# Side-chain substitutions in a minibinder against an ATP-cone protein

A protein surface that mixes nonpolar patches with charged side chains poses a chemical problem: a binder must cover the former without stranding the latter away from water or an opposite charge. The site examined here was such a surface, mostly helical, on an ATP-cone domain-containing protein from Katanobacteria. All structures and binding effects were predicted by a model, and experiments might show otherwise.

Target sequence, possibly one domain of the protein: MIIVKRKGHTEEYNPQKLYASVYAACLSAGESEEKAEEAAEAVTGQLTPWIREQEEVSSGAIARQAMAALTKRSPKAAFLYENHRDLS

Starting minibinder, 86 residues: QKFGEIKEIREKFKDMLSELYEIFRKIVKKGKKKGEAIKIVEKKEETIAKTIIKEFVDDDDDDFFVEVNLKVLIKRLIKKLKKELK

In silico complex, binder last:
């Protein structure tokens, strides 16, 4: 299962990177470490089966799915996730 | 879908945080004084953040969000260390 990056190179899916980004976004939104762990586990658990079903998936598609899943748990964290990525 | 894998991911993440915290503690211990140690940790924050970010983010711009959120996490860990030194 392959992640296609913006610059065209590929890498294997690393669920720890997804977990870390969700965890940190929740902390940025002011949530406790326990809630950030819960959100990171939930989002990573939701997206990982979908990612592994794909032969290829873009990192942008993963980010959009992560934002959508996170919105249900922490709208502020999802907003920070979206608005930090590419504001220039 | 099995969620035992997710528990392993969480544990590996927590192990990384523990290792990071110990790196900060070692840097602080070199200072010997509370005020000096805090300044050392604050000066080293960016260097340590870059090291951790390289473990989670390649040089690609796609990982910018991960980098920013990891910097926030590192700042919170440093705050925790400052409380322990006071």

Each design was made from, and compared with, the parent sequence, meaning the best one up to that point. Substituted positions always belong to the binder, and target residues are marked as such.

## Helix 1 and the central helix 3 contacts

Design 1 substituted L to A at position 17, and the predicted effect was negative. L17, in helix 1, had only grazed target Y23, yet the alanine variant could not be placed reliably on the target. The larger leucine may have supported the binder's own helix packing.

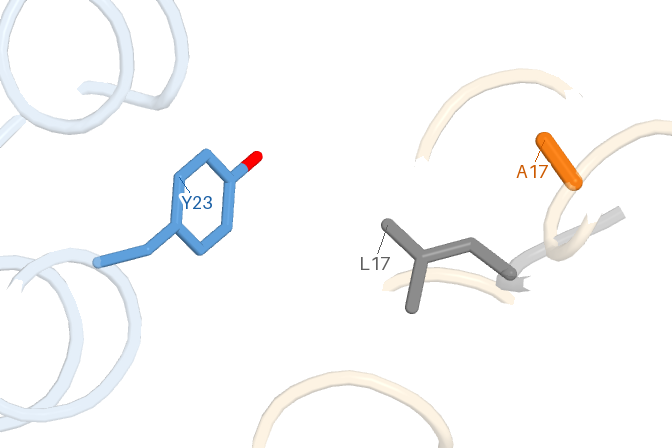
L to A at position 17 near target Y23, with the old side chain gray, the new one orange and target residues blue. Throughout, dashed lines are the polar contacts of just the one model drawn; the discussion ignores those that don't recur across predictions.

Design 2, K to Q at position 7, was predicted to bind far better and became the parent sequence. K7 had no stable contact, and the glutamine only brushed target E41. Elsewhere in helix 1, binder R10 gained a salt bridge to target E37, and binder L17 settled against target Y23. The benefit probably came indirectly, through better seating of this helix.

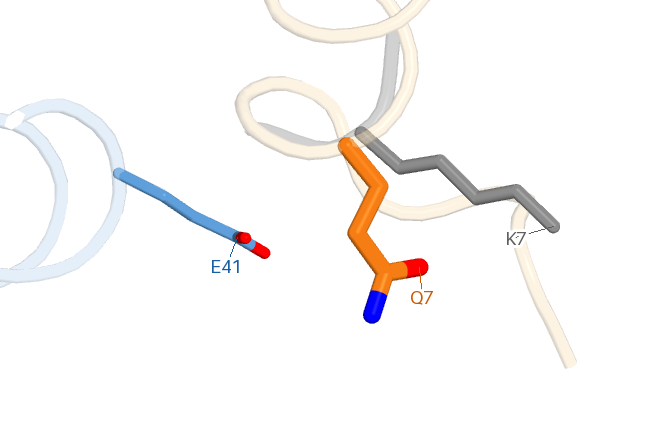
K to Q at position 7, beside target E41.

Design 3 changed V to H at position 68, with a strongly negative predicted effect. V68, in helix 3, had rested against target H84, whereas the variant had no dependable binding mode. A larger, more polar ring may have fitted poorly in the valine's place.

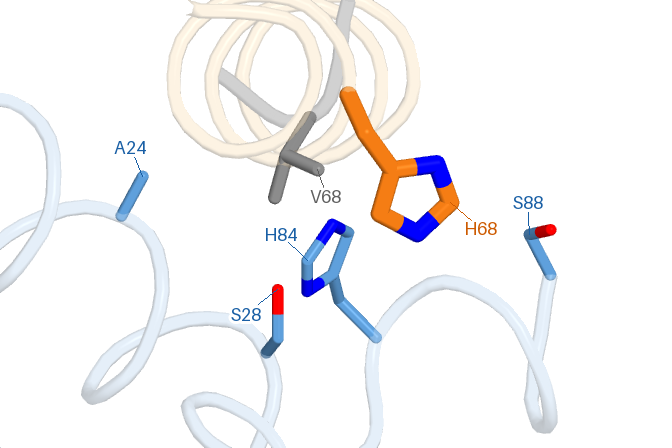
V to H at position 68, with target A24, S28, H84 and S88.

With F to M at position 13, design 4 was predicted to bind much worse. F13, in helix 1, had lain against target Y19, A20 and Y23, and no convincing complex emerged with methionine. A flat, rigid ring plausibly filled the space over the alanine and between the tyrosines better than a flexible chain.

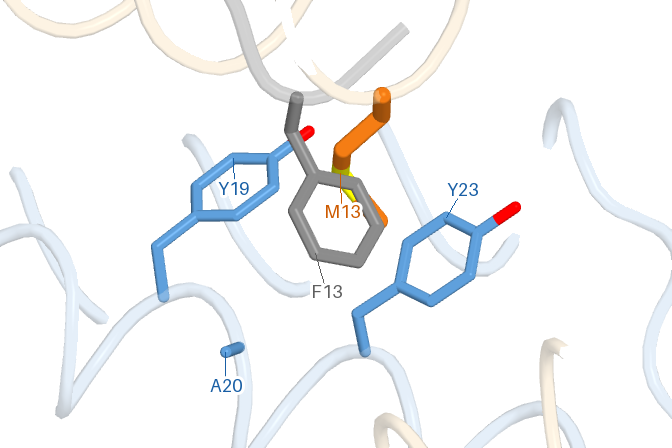
F to M at position 13, laid onto the parent's pose, with target Y19, A20 and Y23.

Design 5 combined K to N at position 2 with N to S at position 69, and the predicted effect was negative. N2 lightly touched target G45 and P49, where the lysine had made no lasting contact. N69 had contacted target A24 and hydrogen-bonded to the backbone of target A20; the shorter serine bonded to target S21 instead. Binder V72 lost target S28, while binder R76 gained a salt bridge to target E33. Lost helix 3 packing may have outweighed the gains, but neither substitution was tested alone.

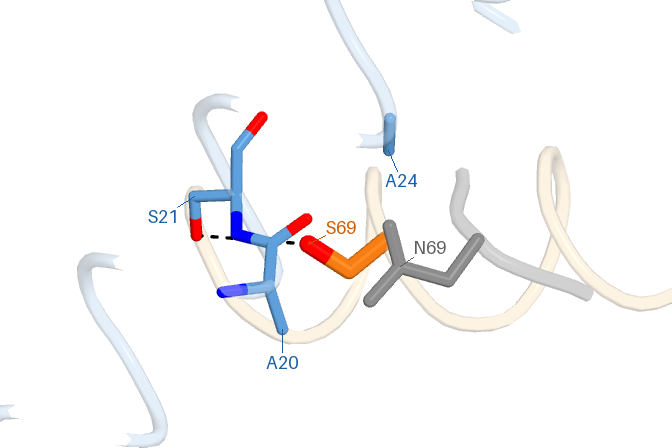
N to S at position 69, with target A20, S21 and A24.

Design 6, V to N at position 68, was predicted to bind far worse. The valine's contact with target H84 again gave way to an uncertain placement. Since asparagine is close to valine in size, polarity seemed a likelier problem than bulk in this parent sequence.

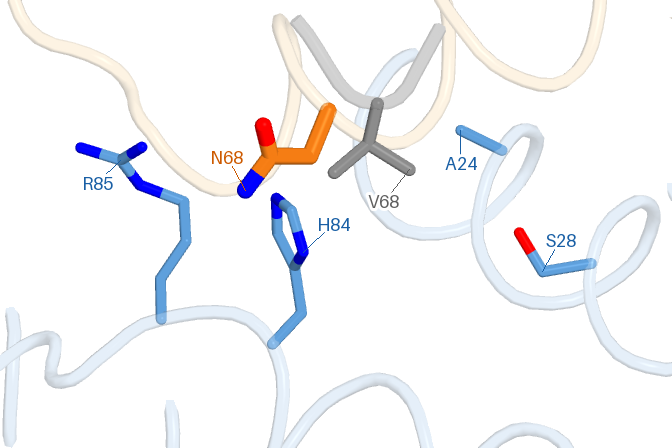
V to N at position 68, laid onto the parent's pose, with target A24, S28, H84 and R85.

## The acidic loop and its neighbours

Design 7 paired K to N at position 2 with D to L at position 62, and was predicted to bind worse. Neither original residue had held a stable contact. N2 grazed target G45, and L62 grazed target E11 and K17, charged partners that offer a leucine little. Binder L73 gained target A24, and binder F56 lost target Q16. The cost could not be assigned to either substitution.

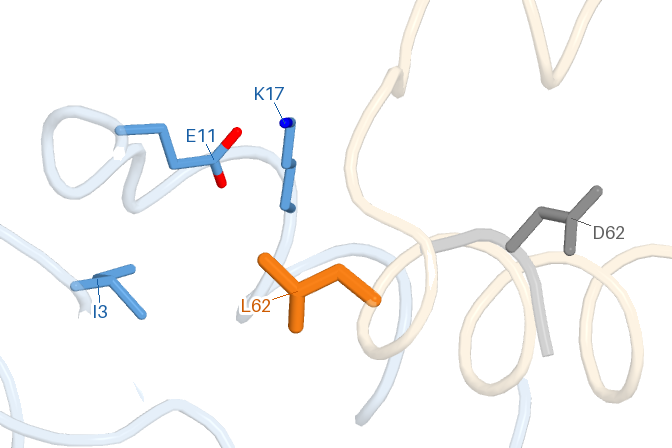
D to L at position 62, with the parent laid onto the new pose, near target I3, E11 and K17.

For design 8, F to Y at position 64, the predicted effect was strongly negative. F64, at the start of helix 3, had only skimmed target S21, Y81, H84 and R85. The tyrosine lay against target I3, Y13, K17, L18, S59 and I62, with hydrogen bonds to target E11 and, through backbone, Y81. However, the whole binder shifted: its I6, L17 and V72 lost target T44, Y23 and L27, respectively, and its D62 approached the like-charged target E11. Accommodating the tyrosine apparently cost more than its new contacts returned.

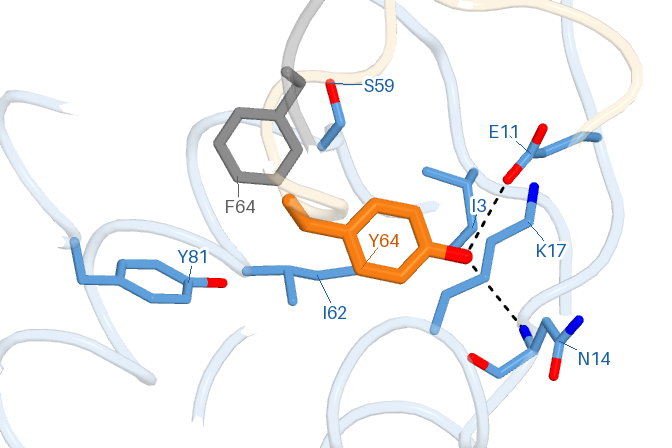
F to Y at position 64, with the parent laid onto the new pose, among target I3, E11, N14, K17, S59, I62 and Y81.

Design 9 carried E to Q at position 5 and D to E at position 61. It was predicted to bind much worse and could not be docked with confidence. E5 had formed a salt bridge with target R52, while D61 had no regular partner. Neutralizing E5 was the more obvious suspect, although the pairing left this unproven.

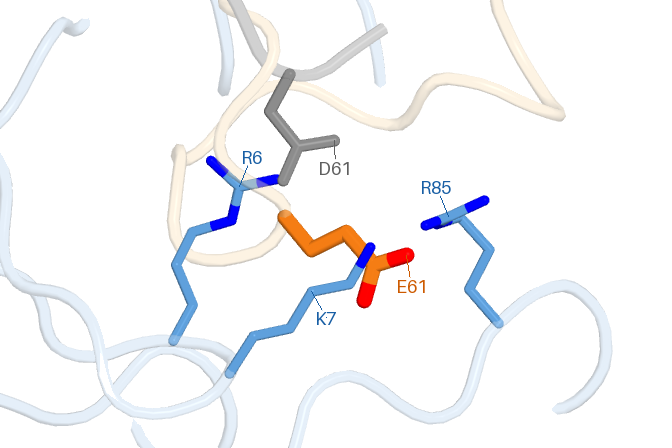
D to E at position 61, laid onto the parent's pose, with target R6, K7 and R85.

## Helices 2 and 3 along the target's helical face

Design 10 introduced V to F at position 57 and R to H at position 76. The predicted effect was positive, and both substitutions entered the parent sequence. V57 had touched target K17 and made a backbone hydrogen bond with target N14; the broader phenylalanine covered target Q16, K17 and A20. H76 kept the arginine's contact with target L27 but exchanged a hydrogen bond to the backbone of target E31 for packing and a hydrogen bond with target E33. Binder V72 and L73 both gained target A24, with V72 leaving target L27. Either ring could have contributed.

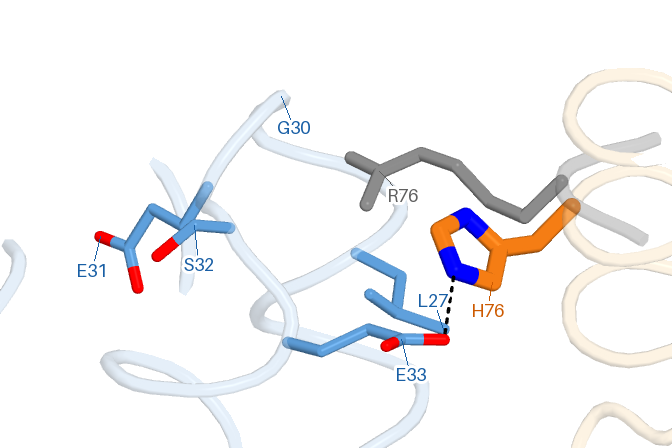
R to H at position 76, with target L27, G30, E31, S32 and E33.

Design 11, L to V at position 73, was predicted to bind better and was carried forward. Both side chains lay against target Y23 and A24, so the contacts did not explain the gain. The shorter valine may simply have fitted more snugly.

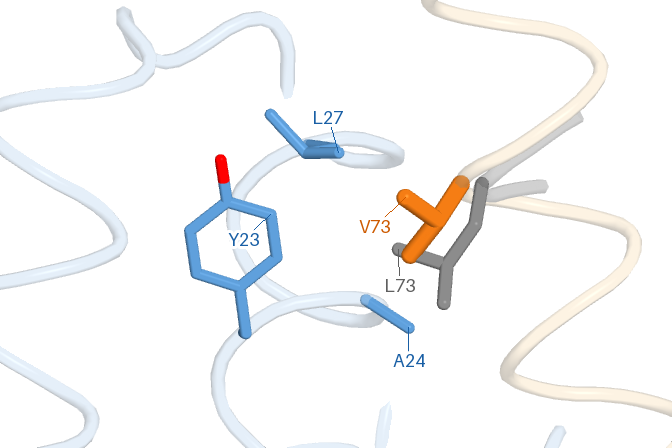
L to V at position 73, with target Y23, A24 and L27.

Design 12 revisited V to N at position 68, and predicted binding was essentially unchanged, so the valine stayed. In this parent sequence neither residue steadily touched the target, which probably explained why polarity was now tolerated. Binder F65 gained target Y81, while binder F56 lost target Q16.

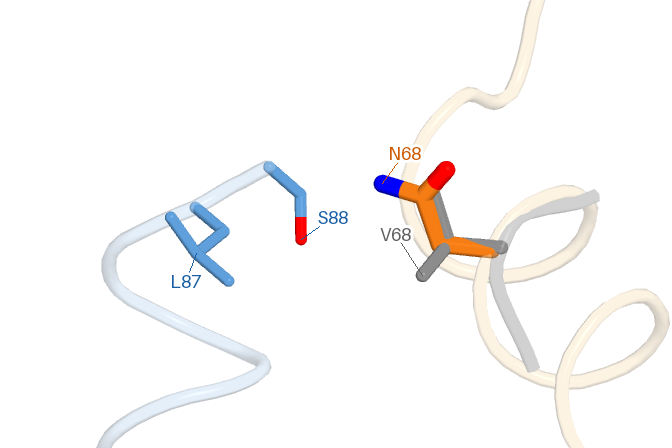
V to N at position 68, near target L87 and S88.

## Helix 1 and the two ends of helix 3

The predicted effect of design 13, Q to R at position 7, was neutral, and glutamine was retained. Arginine turned a glancing contact with target E41 into a salt bridge, and binder F65 gained target Y81. Exposed ion pairs often return little because water already solvates both partners. The result also argued against positive charge itself having been the drawback of K7.

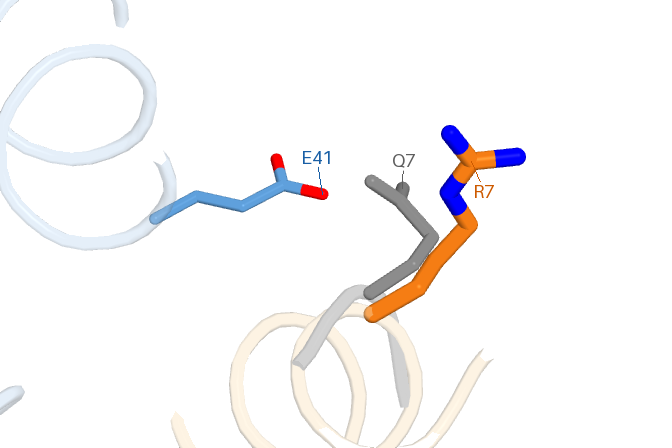
Q to R at position 7, beside target E41.

Design 14 joined G to L at position 4 with F to M at position 13, and was predicted to bind worse. Position 4 stayed clear of the target. This time methionine kept the contacts with target Y19, A20 and Y23, and binder K12 gained a hydrogen bond and packing with target Q16. The outcome agreed with a preference for the ring, though L4 may have shared the cost.

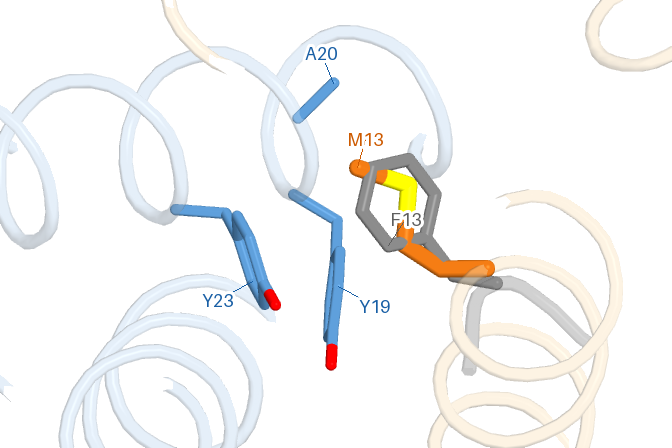
F to M at position 13, with target Y19, A20 and Y23.

In design 15, H to S at position 76 and K to R at position 80 together had a negative predicted effect. Serine scarcely reached target L27 and E33, losing the histidine's packing and hydrogen bond, and binder F56 lost target Q16. R80 preserved the lysine's salt bridge to target E33, making the shortened side chain at 76 the likelier cause.

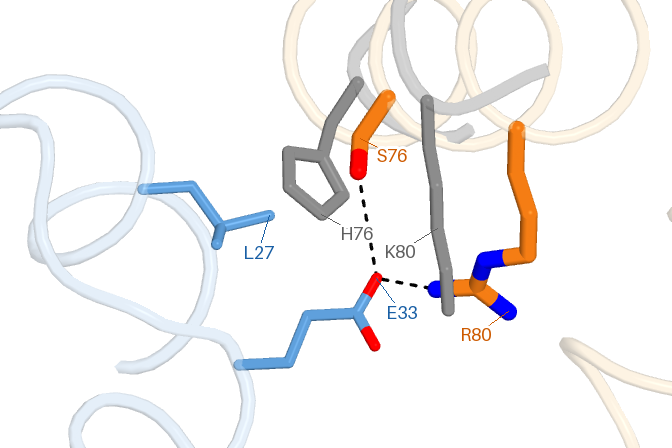
H to S at position 76 and K to R at position 80, with target L27 and E33.

Design 16 substituted I to P at position 6 and F to P at position 64. It was predicted to bind far better and became the parent sequence. I6 had contacted target E41 and T44, whereas P6 met target E41 and G45. P64 reached target S88, where the phenylalanine had by then no stable contact. Binder F65 gained target Y81, and binder V68 gained target H84 and L87. Both prolines sat near helix starts, where their rigidity is usually tolerated and may have steadied the backbone. Their separate contributions were not resolved.

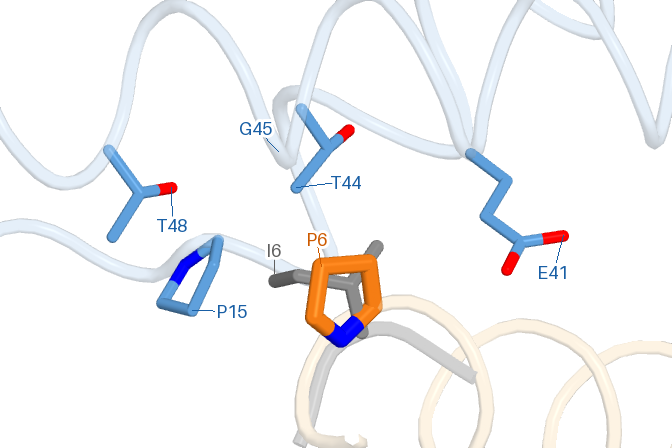
I to P at position 6, with target P15, E41, T44, G45 and T48.

Design 17, P to E at position 64, had a negative predicted effect. Glutamate still touched target S88, but binder D63 lost its salt bridge to target K5, and binder F56 lost target Q16. Added flexibility, or another negative charge beside the acidic loop, may have unsettled this region.

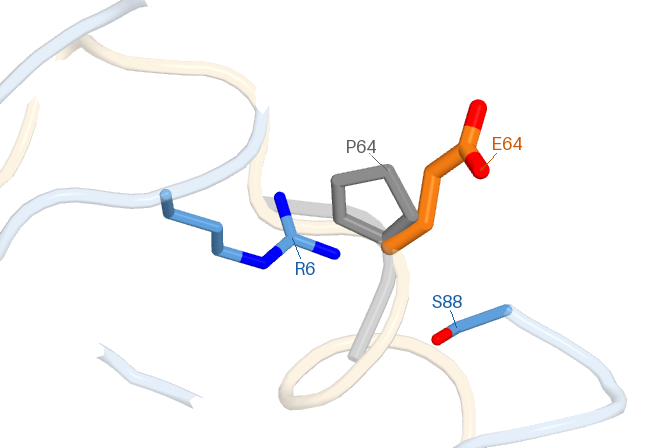
P to E at position 64, with target R6 and S88.

With P to I at position 6 and F to D at position 57, design 18 was predicted to bind far worse. I6 touched target E41 and T44 in place of E41 and G45. D57 lost all the ring's packing against target Q16, K17 and A20. Binder D63 moved away from both its salt-bridge partner, target K17, and the like-charged target E11, and binder V68 lost target H84. Replacing a well-packed ring with a short acid probably mattered, but the reversion at position 6 may also have contributed.

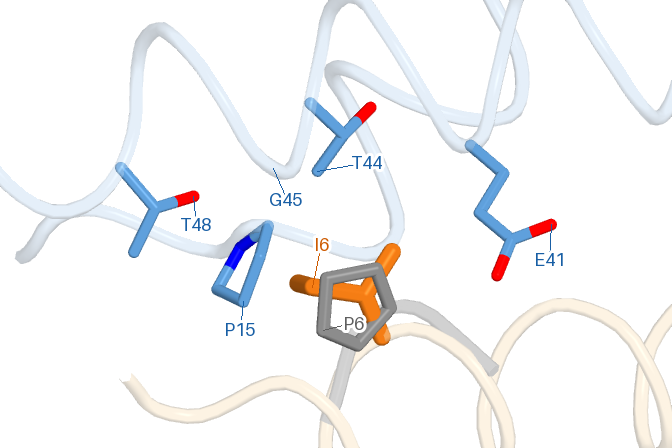
P to I at position 6, with target P15, E41, T44, G45 and T48.

## The interface as a whole

Design 16 was the best overall, with a confidently modelled interface and far better predicted binding than the start. It carried P6, Q7, F57, P64, V73 and H76.

Final sequence: QKFGEPQEIREKFKDMLSELYEIFRKIVKKGKKKGEAIKIVEKKEETIAKTIIKEFFDDDDDDPFVEVNLKVVIKHLIKKLKKELK

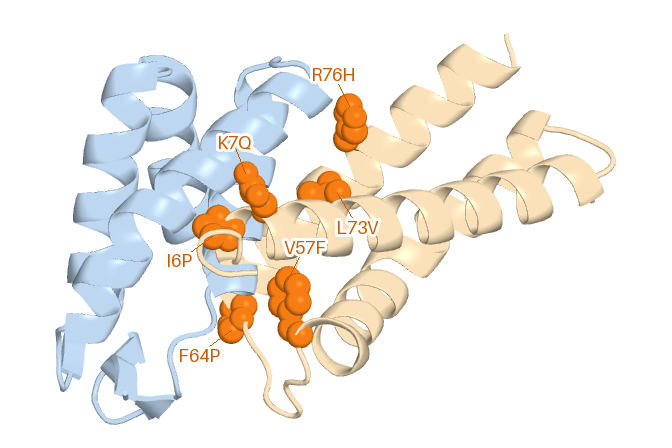
The final complex, with the target pale blue, the binder pale orange and side chains that differ from the start as orange spheres.

The predictions favored nonpolar coverage of the target helix running from Q16 to L27. On the binder, this meant aromatic rings at 13 and 57, leucine at 17, a compact valine at 73, and histidine at 76 reaching target L27 and E33. Binder F65 and V68 covered the target's C-terminal region around H84, while N69 bridged it to the central helix. Proline was favored at 64 and, at least in that combination, at 6.

Around this core, the favored design kept an acid at 5 for target R52, bases at 10, 14 and 80 for target E37, E41 and E33, and loop aspartates for target K5 and K17. Glutamine or arginine served about equally at 7. The predictions disfavored alanine at 17, methionine at 13, tyrosine or glutamate at 64, and polar residues at 68 when it packed against the target. Designs that shortened 57, 69 or 76 or neutralized 5 also lost ground, though always alongside a second substitution. Extra contacts offered no predicted advantage when they displaced the rest of the interface.